Researcher: The target is a putative lambda recombination protein from a viral metagenome: MRRTPGDKLRKPSKPKKIKHKSATKLHKKAWELQSKFKRREAADENGIVCCYTCGHPHYWTDMDLGHYIHLNALDFEPDNLRPQCKQCNKWKSGNLDIYGERLIKEIGIKKVEILRQKANQNKKFNIIELEEIIQTYKDLLKNL

The starting binder is this nanobody: EVQLVESGGGLVQAGGSLRLSCVASGITFSNNIMAWYRQPPGNERDWVATIMRSNTYYADSVKGRFTVSRDNAKNTLYLQMNSLEPEDTATYYCWDFNSFIWGQGTLVTVSS

Backbone model:
Amino acid sequence: MRRTPGDKLRKPSKPKKIKHKSATKLHKKAWELQSKFKRREAADENGIVCCYTCGHPHYWTDMDLGHYIHLNALDFEPDNLRPQCKQCNKWKSGNLDIYGERLIKEIGIKKVEILRQKANQNKKFNIIELEEIIQTYKDLLKNL
Amino acid sequence: EVQLVESGGGLVQAGGSLRLSCVASGITFSNNIMAWYRQPPGNERDWVATIMRSNTYYADSVKGRFTVSRDNAKNTLYLQMNSLEPEDTATYYCWDFNSFIWGQGTLVTVSS
């Protein structure tokens, strides 16, 4: 896929020597880009994000991207993901009671039920899908 | 299943405007990430704009000229293109993040 003349024209990014891609490696790359985007987008002009569950401020680079529903199938559902400090995400196992209450207030119970329905589908991501997720967040990161 | 059908392309003079539509079926629009891409003749497909819930994001080349929006009641994604330039000539595709489905494209030609 090629860039338009209005954007700075990009050559194909893949070197000739890249012959094998692992879904695991692509999943990790997609997650890293999504996490970077979501944490940067949430930050104010000083780079500060408040933890979704405890409210304490942190620099965005110190935050995790935390799941409401802790399933890999929902790793790329934007409504399932909010910045959390490491204490809430790791030491409080996601602090899910507070997370759930705040998420329902923010996006509504119907959208939370859609996440639960998607959780039951046990989605697995193939190479093409993961590459498209990666490209989506590369494009979005340029906008920030 | 999921189908995306673009329309609204055509021939327009530089400085003119067009509105593209992408009608979707088989998806729930609430919280979907949807995007517009374009492919100039003989070139790679490039990102144009993304809508995520109520937030919109644009490639630098189109900021201030293009506006992405959607009407969830009509399952329709829009791209309003103003101040068109010959460089905007391309086939425009809509794309749905959750289903990974591309539309078939609509051609926009901007003449000088």

How does it sit on the target?

Modeller: All the structures are computed, so every effect on binding is a prediction rather than a measurement. Residues are numbered sequentially along each chain, not by an antibody scheme.

The nanobody covers a mostly helical surface. In CDR3, Phe97 rests against target Phe76, Ile133, Thr136 and Tyr137, while Phe100 meets target Phe125, Glu129 and Ile133. CDR1 reaches target Pro78, and CDR2 covers target Phe37 and Leu140, with polar links to Glu41 and Asp79. The framework adds contacts with target Glu132, Asp139 and Asn143.

Researcher: What does F100Y do to the ring lying against target Phe125, Glu129 and Ile133?

Modeller: It is predicted to weaken binding. The mutant cannot be placed reliably, so its contacts are unknown. The added hydroxyl may suit this largely nonpolar patch poorly. The starting design remains the parent, meaning the best design so far, on which each mutant is built.

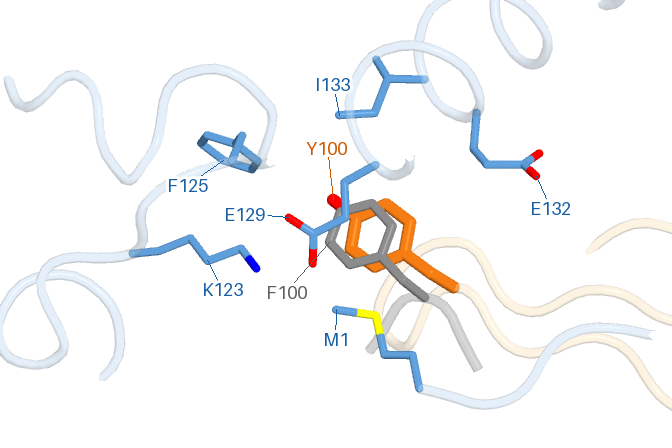
F100Y, with the old side chain in gray, the new one in orange and target residues, including Phe125, Glu129 and Ile133, in blue. Throughout, dashed lines are the polar contacts of just the one model drawn; the text goes by what most predictions agree on, which may be fewer bonds.

Researcher: Binder Asn55 in CDR2 hydrogen-bonds to target Glu41. What about N55D?

Modeller: Predicted affinity increases, and this mutant becomes the parent. The hydrogen bond disappears, the nanobody shifts, and Asp55 sits near the similarly negative Glu41. That would normally be unfavorable, so the local contacts do not explain the gain.

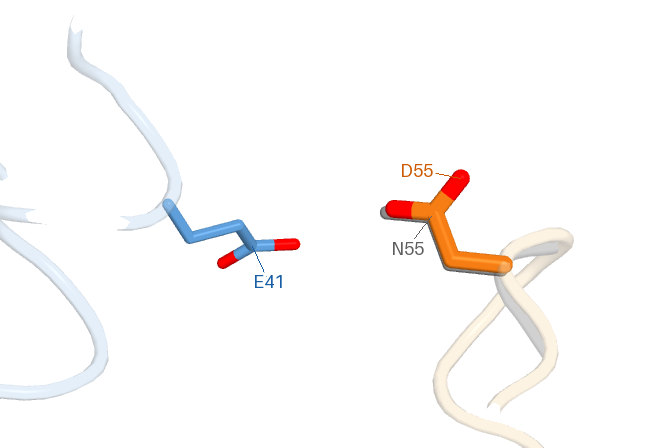
N55D beside target Glu41.

Researcher: How does M52W fare, where the CDR2 methionine leans on target Phe37?

Modeller: It is predicted to be strongly deleterious. No dependable pose emerges. Perhaps a bulky, rigid indole cannot fit where the flexible methionine does.

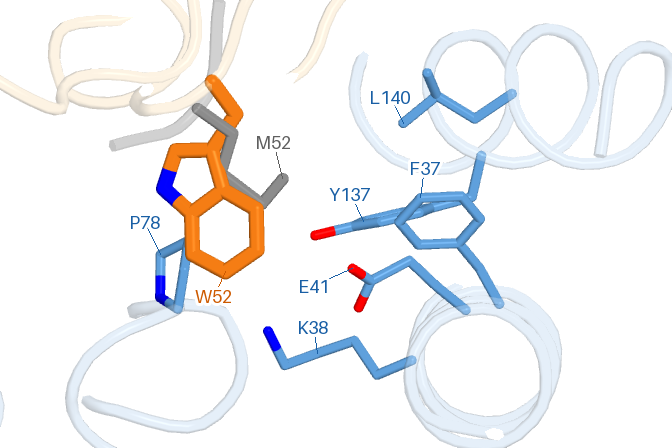
M52W with target Phe37, Glu41, Pro78 and Leu140.

Researcher: And F100Y with Asp55 present? Binder Phe100 still touches target Phe125, Glu129 and Ile133.

Modeller: Predicted affinity decreases sharply. Again the binding arrangement is uncertain, and the change in CDR2 seems to do nothing to accommodate a hydroxyl here.

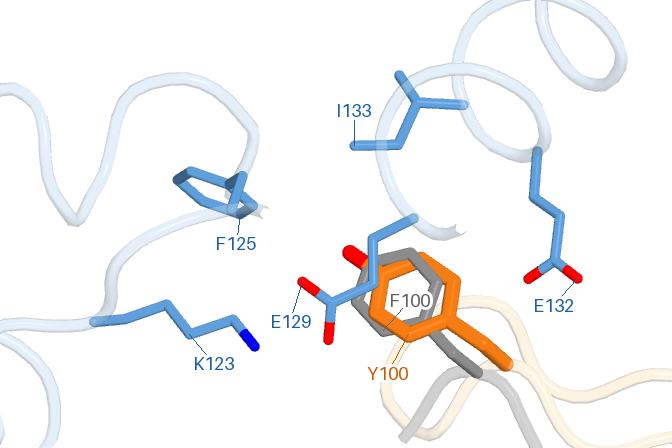
F100Y in the N55D parent, near target Phe125, Glu129 and Ile133.

Researcher: Next door in CDR3, Ser99 has no consistent contact with the target. What happens with S99N?

Modeller: The mutation is predicted to be deleterious. Asn99 finds no lasting partner either, so contacts offer no explanation. An effect on the shape of the loop is one possibility.

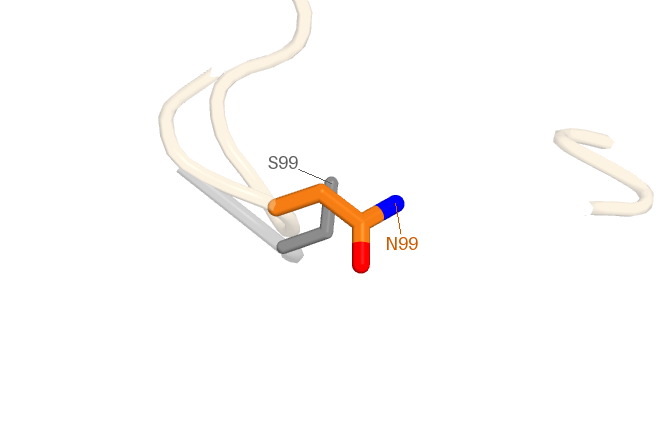
S99N, with no target residue near enough to be shown.

Researcher: In the current parent, CDR2's Arg53 forms salt bridges with target Asp79 and Glu106 and lies near target Arg82. What does R53N do?

Modeller: It is predicted to strengthen binding, so the parent now carries N55D+R53N. The nanobody repositions, and Asn53 only grazes Asp79. Relief of repulsion from Arg82, or freedom to settle differently, may outweigh the lost salt bridges, which often contribute little when exposed to water.

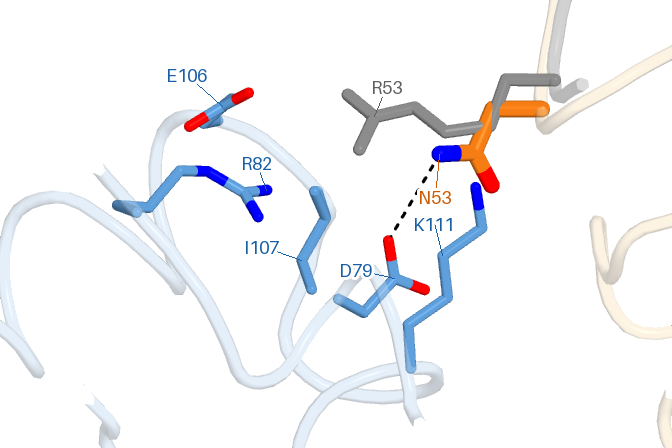
R53N among target Asp79, Arg82 and Glu106.

Researcher: What about F100N, placing an amide where the binder's ring meets target Phe125, Glu129 and Ile133?

Modeller: That is predicted to weaken binding greatly. There is no trustworthy pose to inspect, but a small polar side chain probably cannot replace the ring's broad hydrophobic surface.

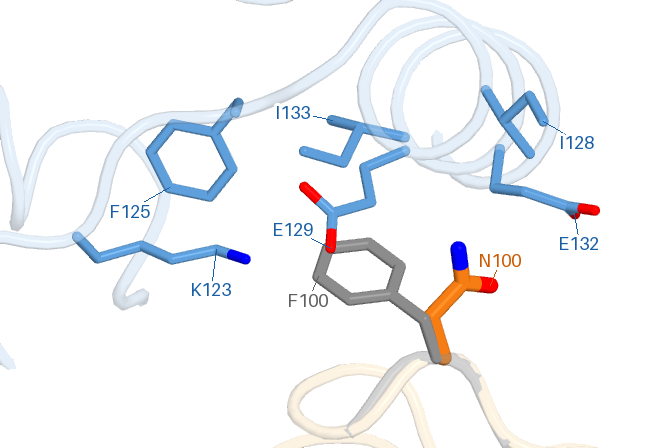
F100N overlaid on the parent's pose, with target Phe125, Glu129 and Ile133.

Researcher: Phe97 in CDR3 nestles among target Phe76, Ile133, Thr136 and Tyr137. How does F97L compare?

Modeller: It is predicted to be neutral, and the parent keeps Phe97. Of those partners, leucine retains only Ile133. As the pose adjusts, binder Asn32 gains contact with target Pro78, while binder Asn31 leaves target Lys111. A smaller hydrophobic residue may suffice here, possibly helped by the new contact.

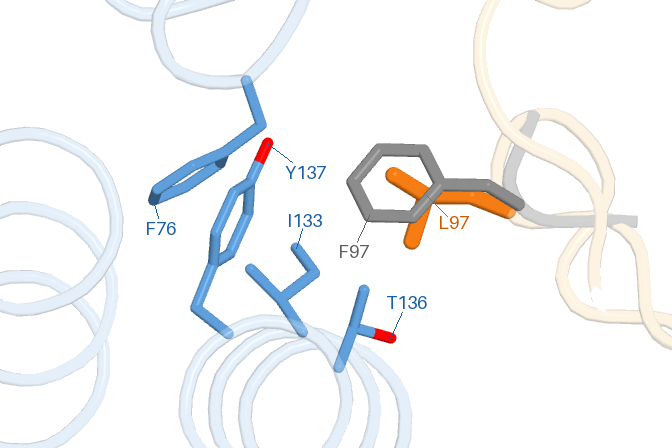
F97L with target Phe76, Ile133, Thr136 and Tyr137.

Researcher: Asn98, also in CDR3, just brushes target Glu77 and Lys118. What follows from N98R?

Modeller: Predicted affinity decreases substantially. Arg98 makes a salt bridge with Glu77, but also presses against the positively charged Lys118. Repulsion and the burden of fitting a large side chain may cost more than the bridge returns.

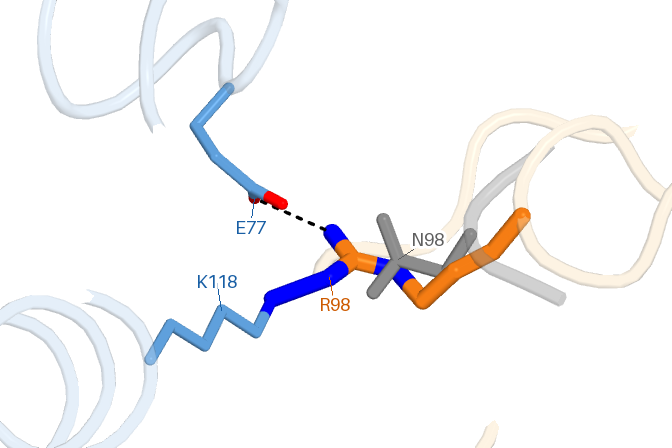
N98R with target Glu77 and Lys118.

Researcher: CDR2's Tyr57 now lies against target Phe37, Leu140 and Asn143. What is the effect of Y57W?

Modeller: It is predicted to weaken binding. Trp57 keeps Phe37 and Leu140 but loses Asn143, and the nanobody moves. The wider ring may match this surface less well, even though it is still aromatic.

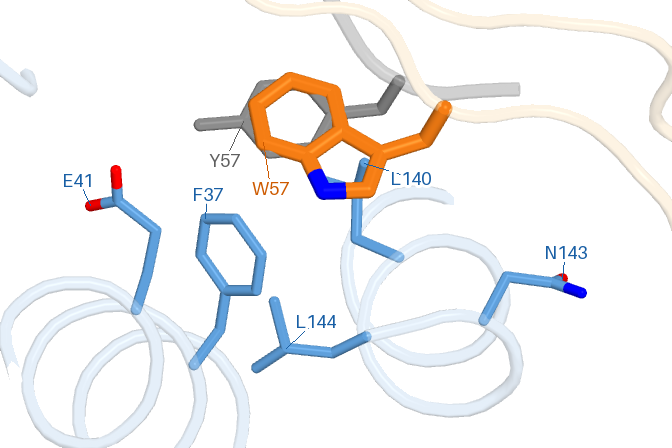
Y57W near target Phe37, Leu140 and Asn143.

Researcher: How does F100Y behave in the parent carrying N55D+R53N, where Phe100 has the same target partners, Phe125, Glu129 and Ile133?

Modeller: It is predicted to be highly deleterious. This time there is a pose to read, and it is displaced: Tyr100 holds on to Glu129 and Ile133 but loses Phe125, and binder Asn31 parts from target Lys111. This suggests that making room for the hydroxyl disrupts the packing between the aromatic rings.

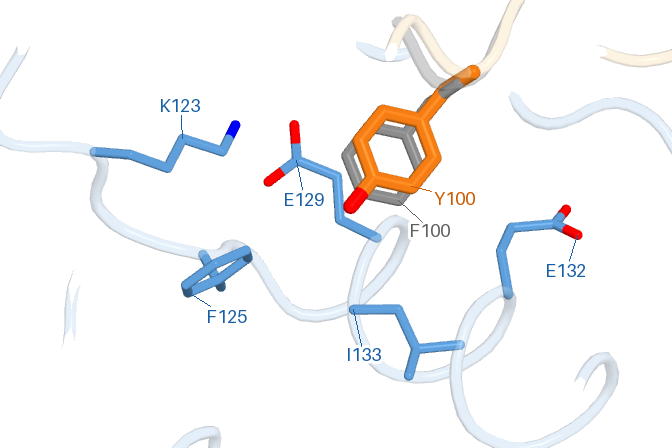
F100Y in the N55D+R53N parent, with target Phe125, Glu129 and Ile133.

Researcher: Tyr58 in CDR2 has a backbone hydrogen bond with target Asn143. What does Y58F change?

Modeller: Predicted affinity is essentially unchanged, and the mutation is not carried forward. The pose shifts, leaving Phe58 in light contact with Asn143. Binder Asn31 loses target Lys111, and binder Phe97 loses target Phe76. The hydroxyl appears dispensable, though the contacts do not show why those losses are tolerated.

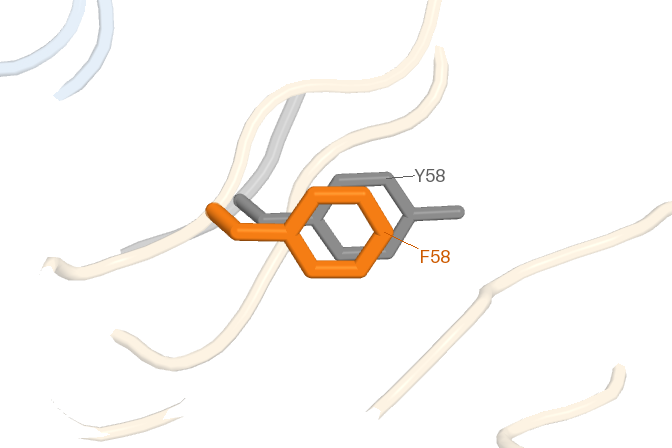
Y58F, with no target residue close enough to appear.

Researcher: And F100M, offering methionine to target Phe125, Glu129 and Ile133 in place of the ring?

Modeller: Predicted affinity decreases markedly. In an altered pose, Met100 reaches Glu129 and Ile133 but, like tyrosine, misses Phe125. Hydrophobicity alone seems insufficient. Taken together, the substitutions point to a need for a flat, wholly nonpolar ring.

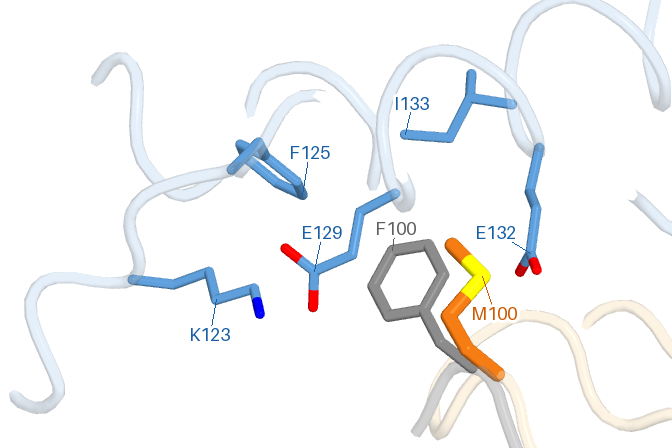
F100M beside target Phe125, Glu129 and Ile133.

Researcher: Returning to binder Asn98 and its glancing contacts with target Glu77 and Lys118, what does N98F do?

Modeller: This mutation is predicted to be deleterious. Phe98 settles against target Glu77 and Pro78 as the nanobody shifts. A bulky ring may fit poorly in these charged surroundings, shielding the glutamate from water without offering a hydrogen bond.

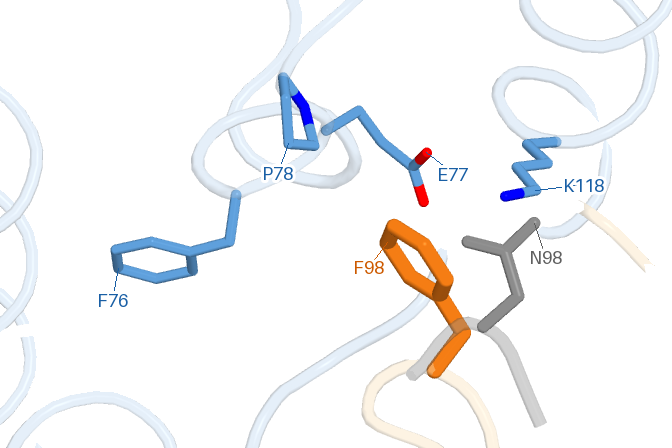
N98F with target Phe76, Glu77, Pro78 and Lys118.

Researcher: In CDR1, Ile33 sits against target Pro78. How does I33T fare?

Modeller: Predicted affinity decreases. Thr33 hardly reaches the proline. Being smaller and more polar, it probably gives up useful hydrophobic contact with that ring.

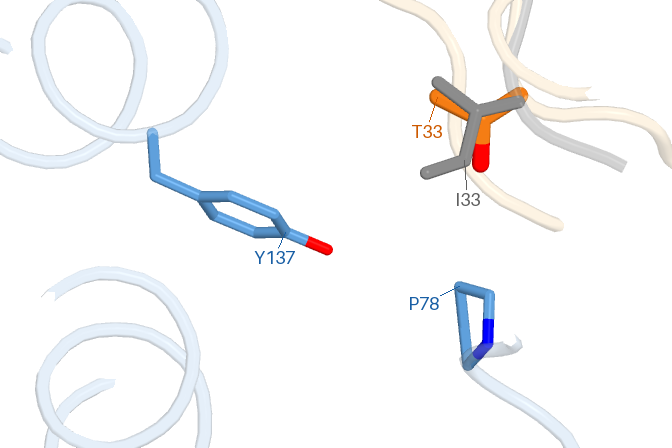
I33T near target Pro78 and Tyr137.

Researcher: Trp95 in CDR3 makes only faint contact with target Glu132 and Thr136 in this parent. What about W95R?

Modeller: It is predicted to weaken binding severely. The mutant has no reliable placement, so there is no evidence of a salt bridge with Glu132. Tryptophan's sparse contacts do not explain so large a loss; it may instead support the conformation of CDR3.

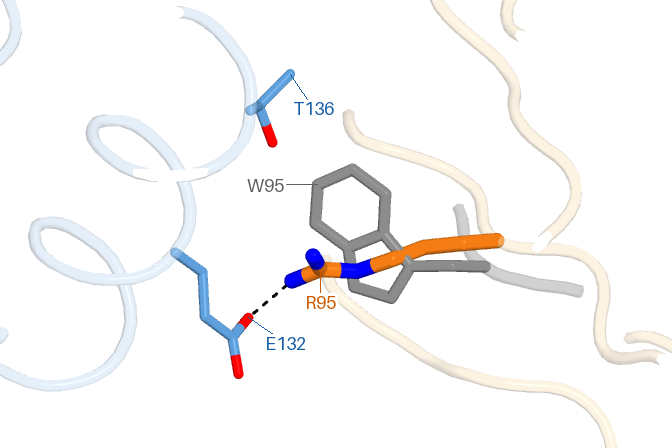
W95R with target Glu132 and Thr136.

Researcher: What happens with N98Q, which lengthens the binder amide that skims target Glu77 and Lys118?

Modeller: The change is predicted to be neutral, so Asn98 stays. Gln98 hydrogen-bonds to Lys118, while the pose moves and binder Asn31 loses target Lys111. These effects may cancel. An uncharged amide seems easier to accommodate here than arginine or phenylalanine.

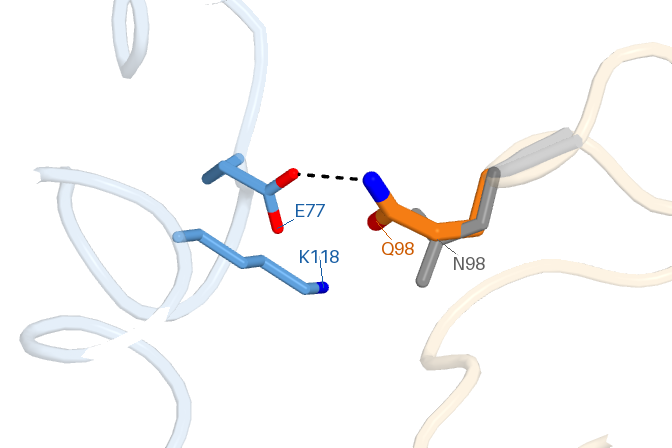
N98Q beside target Glu77 and Lys118.

Researcher: Which design comes out best overall?

Modeller: The one carrying N55D+R53N. Its predicted affinity is far higher than the starting design's, and its interface is modelled with moderate confidence. Its sequence is: EVQLVESGGGLVQAGGSLRLSCVASGITFSNNIMAWYRQPPGNERDWVATIMNSDTYYADSVKGRFTVSRDNAKNTLYLQMNSLEPEDTATYYCWDFNSFIWGQGTLVTVSS

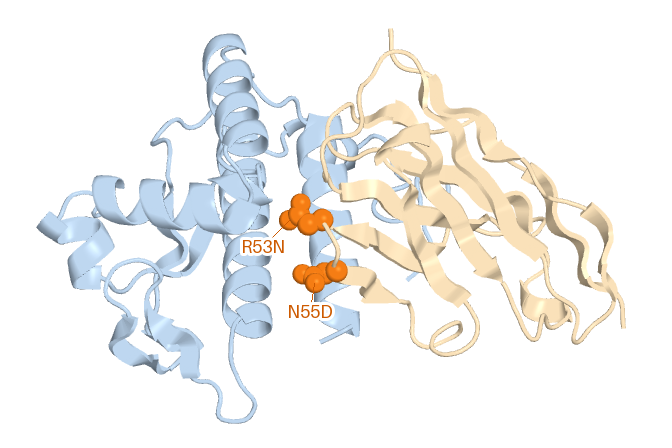
The whole final complex, with the target in pale blue, the binder in pale orange and the side chains changed by N55D+R53N as orange spheres.

Researcher: So what does this target want from a binder?

Modeller: The predictions favor closely fitted hydrophobic contacts. The clearest preference is for phenylalanine at binder position 100, against target Phe125 and Ile133, where tyrosine, asparagine and methionine are all disfavored. Position 97 also meets target Ile133, but accepts leucine as well as phenylalanine. Binder Ile33 is preferred over threonine on target Pro78. Binder Met52 and Tyr57 cover target Phe37, and enlarging either to tryptophan is predicted to weaken binding. Binder Tyr37, Trp47 and Thr50 complete the interface along target Asp139, Leu140 and Asn143, although no mutant tests them.

Among the binder's polar positions, the predictions favor asparagine over arginine at 53, aspartate at 55 for reasons the contacts leave open, and an uncharged amide at 98. Position 58 takes tyrosine or phenylalanine. They also favor keeping Trp95 and Ser99, however little these touch the target. Finally, they argue against placing arginine beside an acidic target residue when a basic one lies close by: at both 53 and 98, the design without the salt bridging has the higher predicted affinity.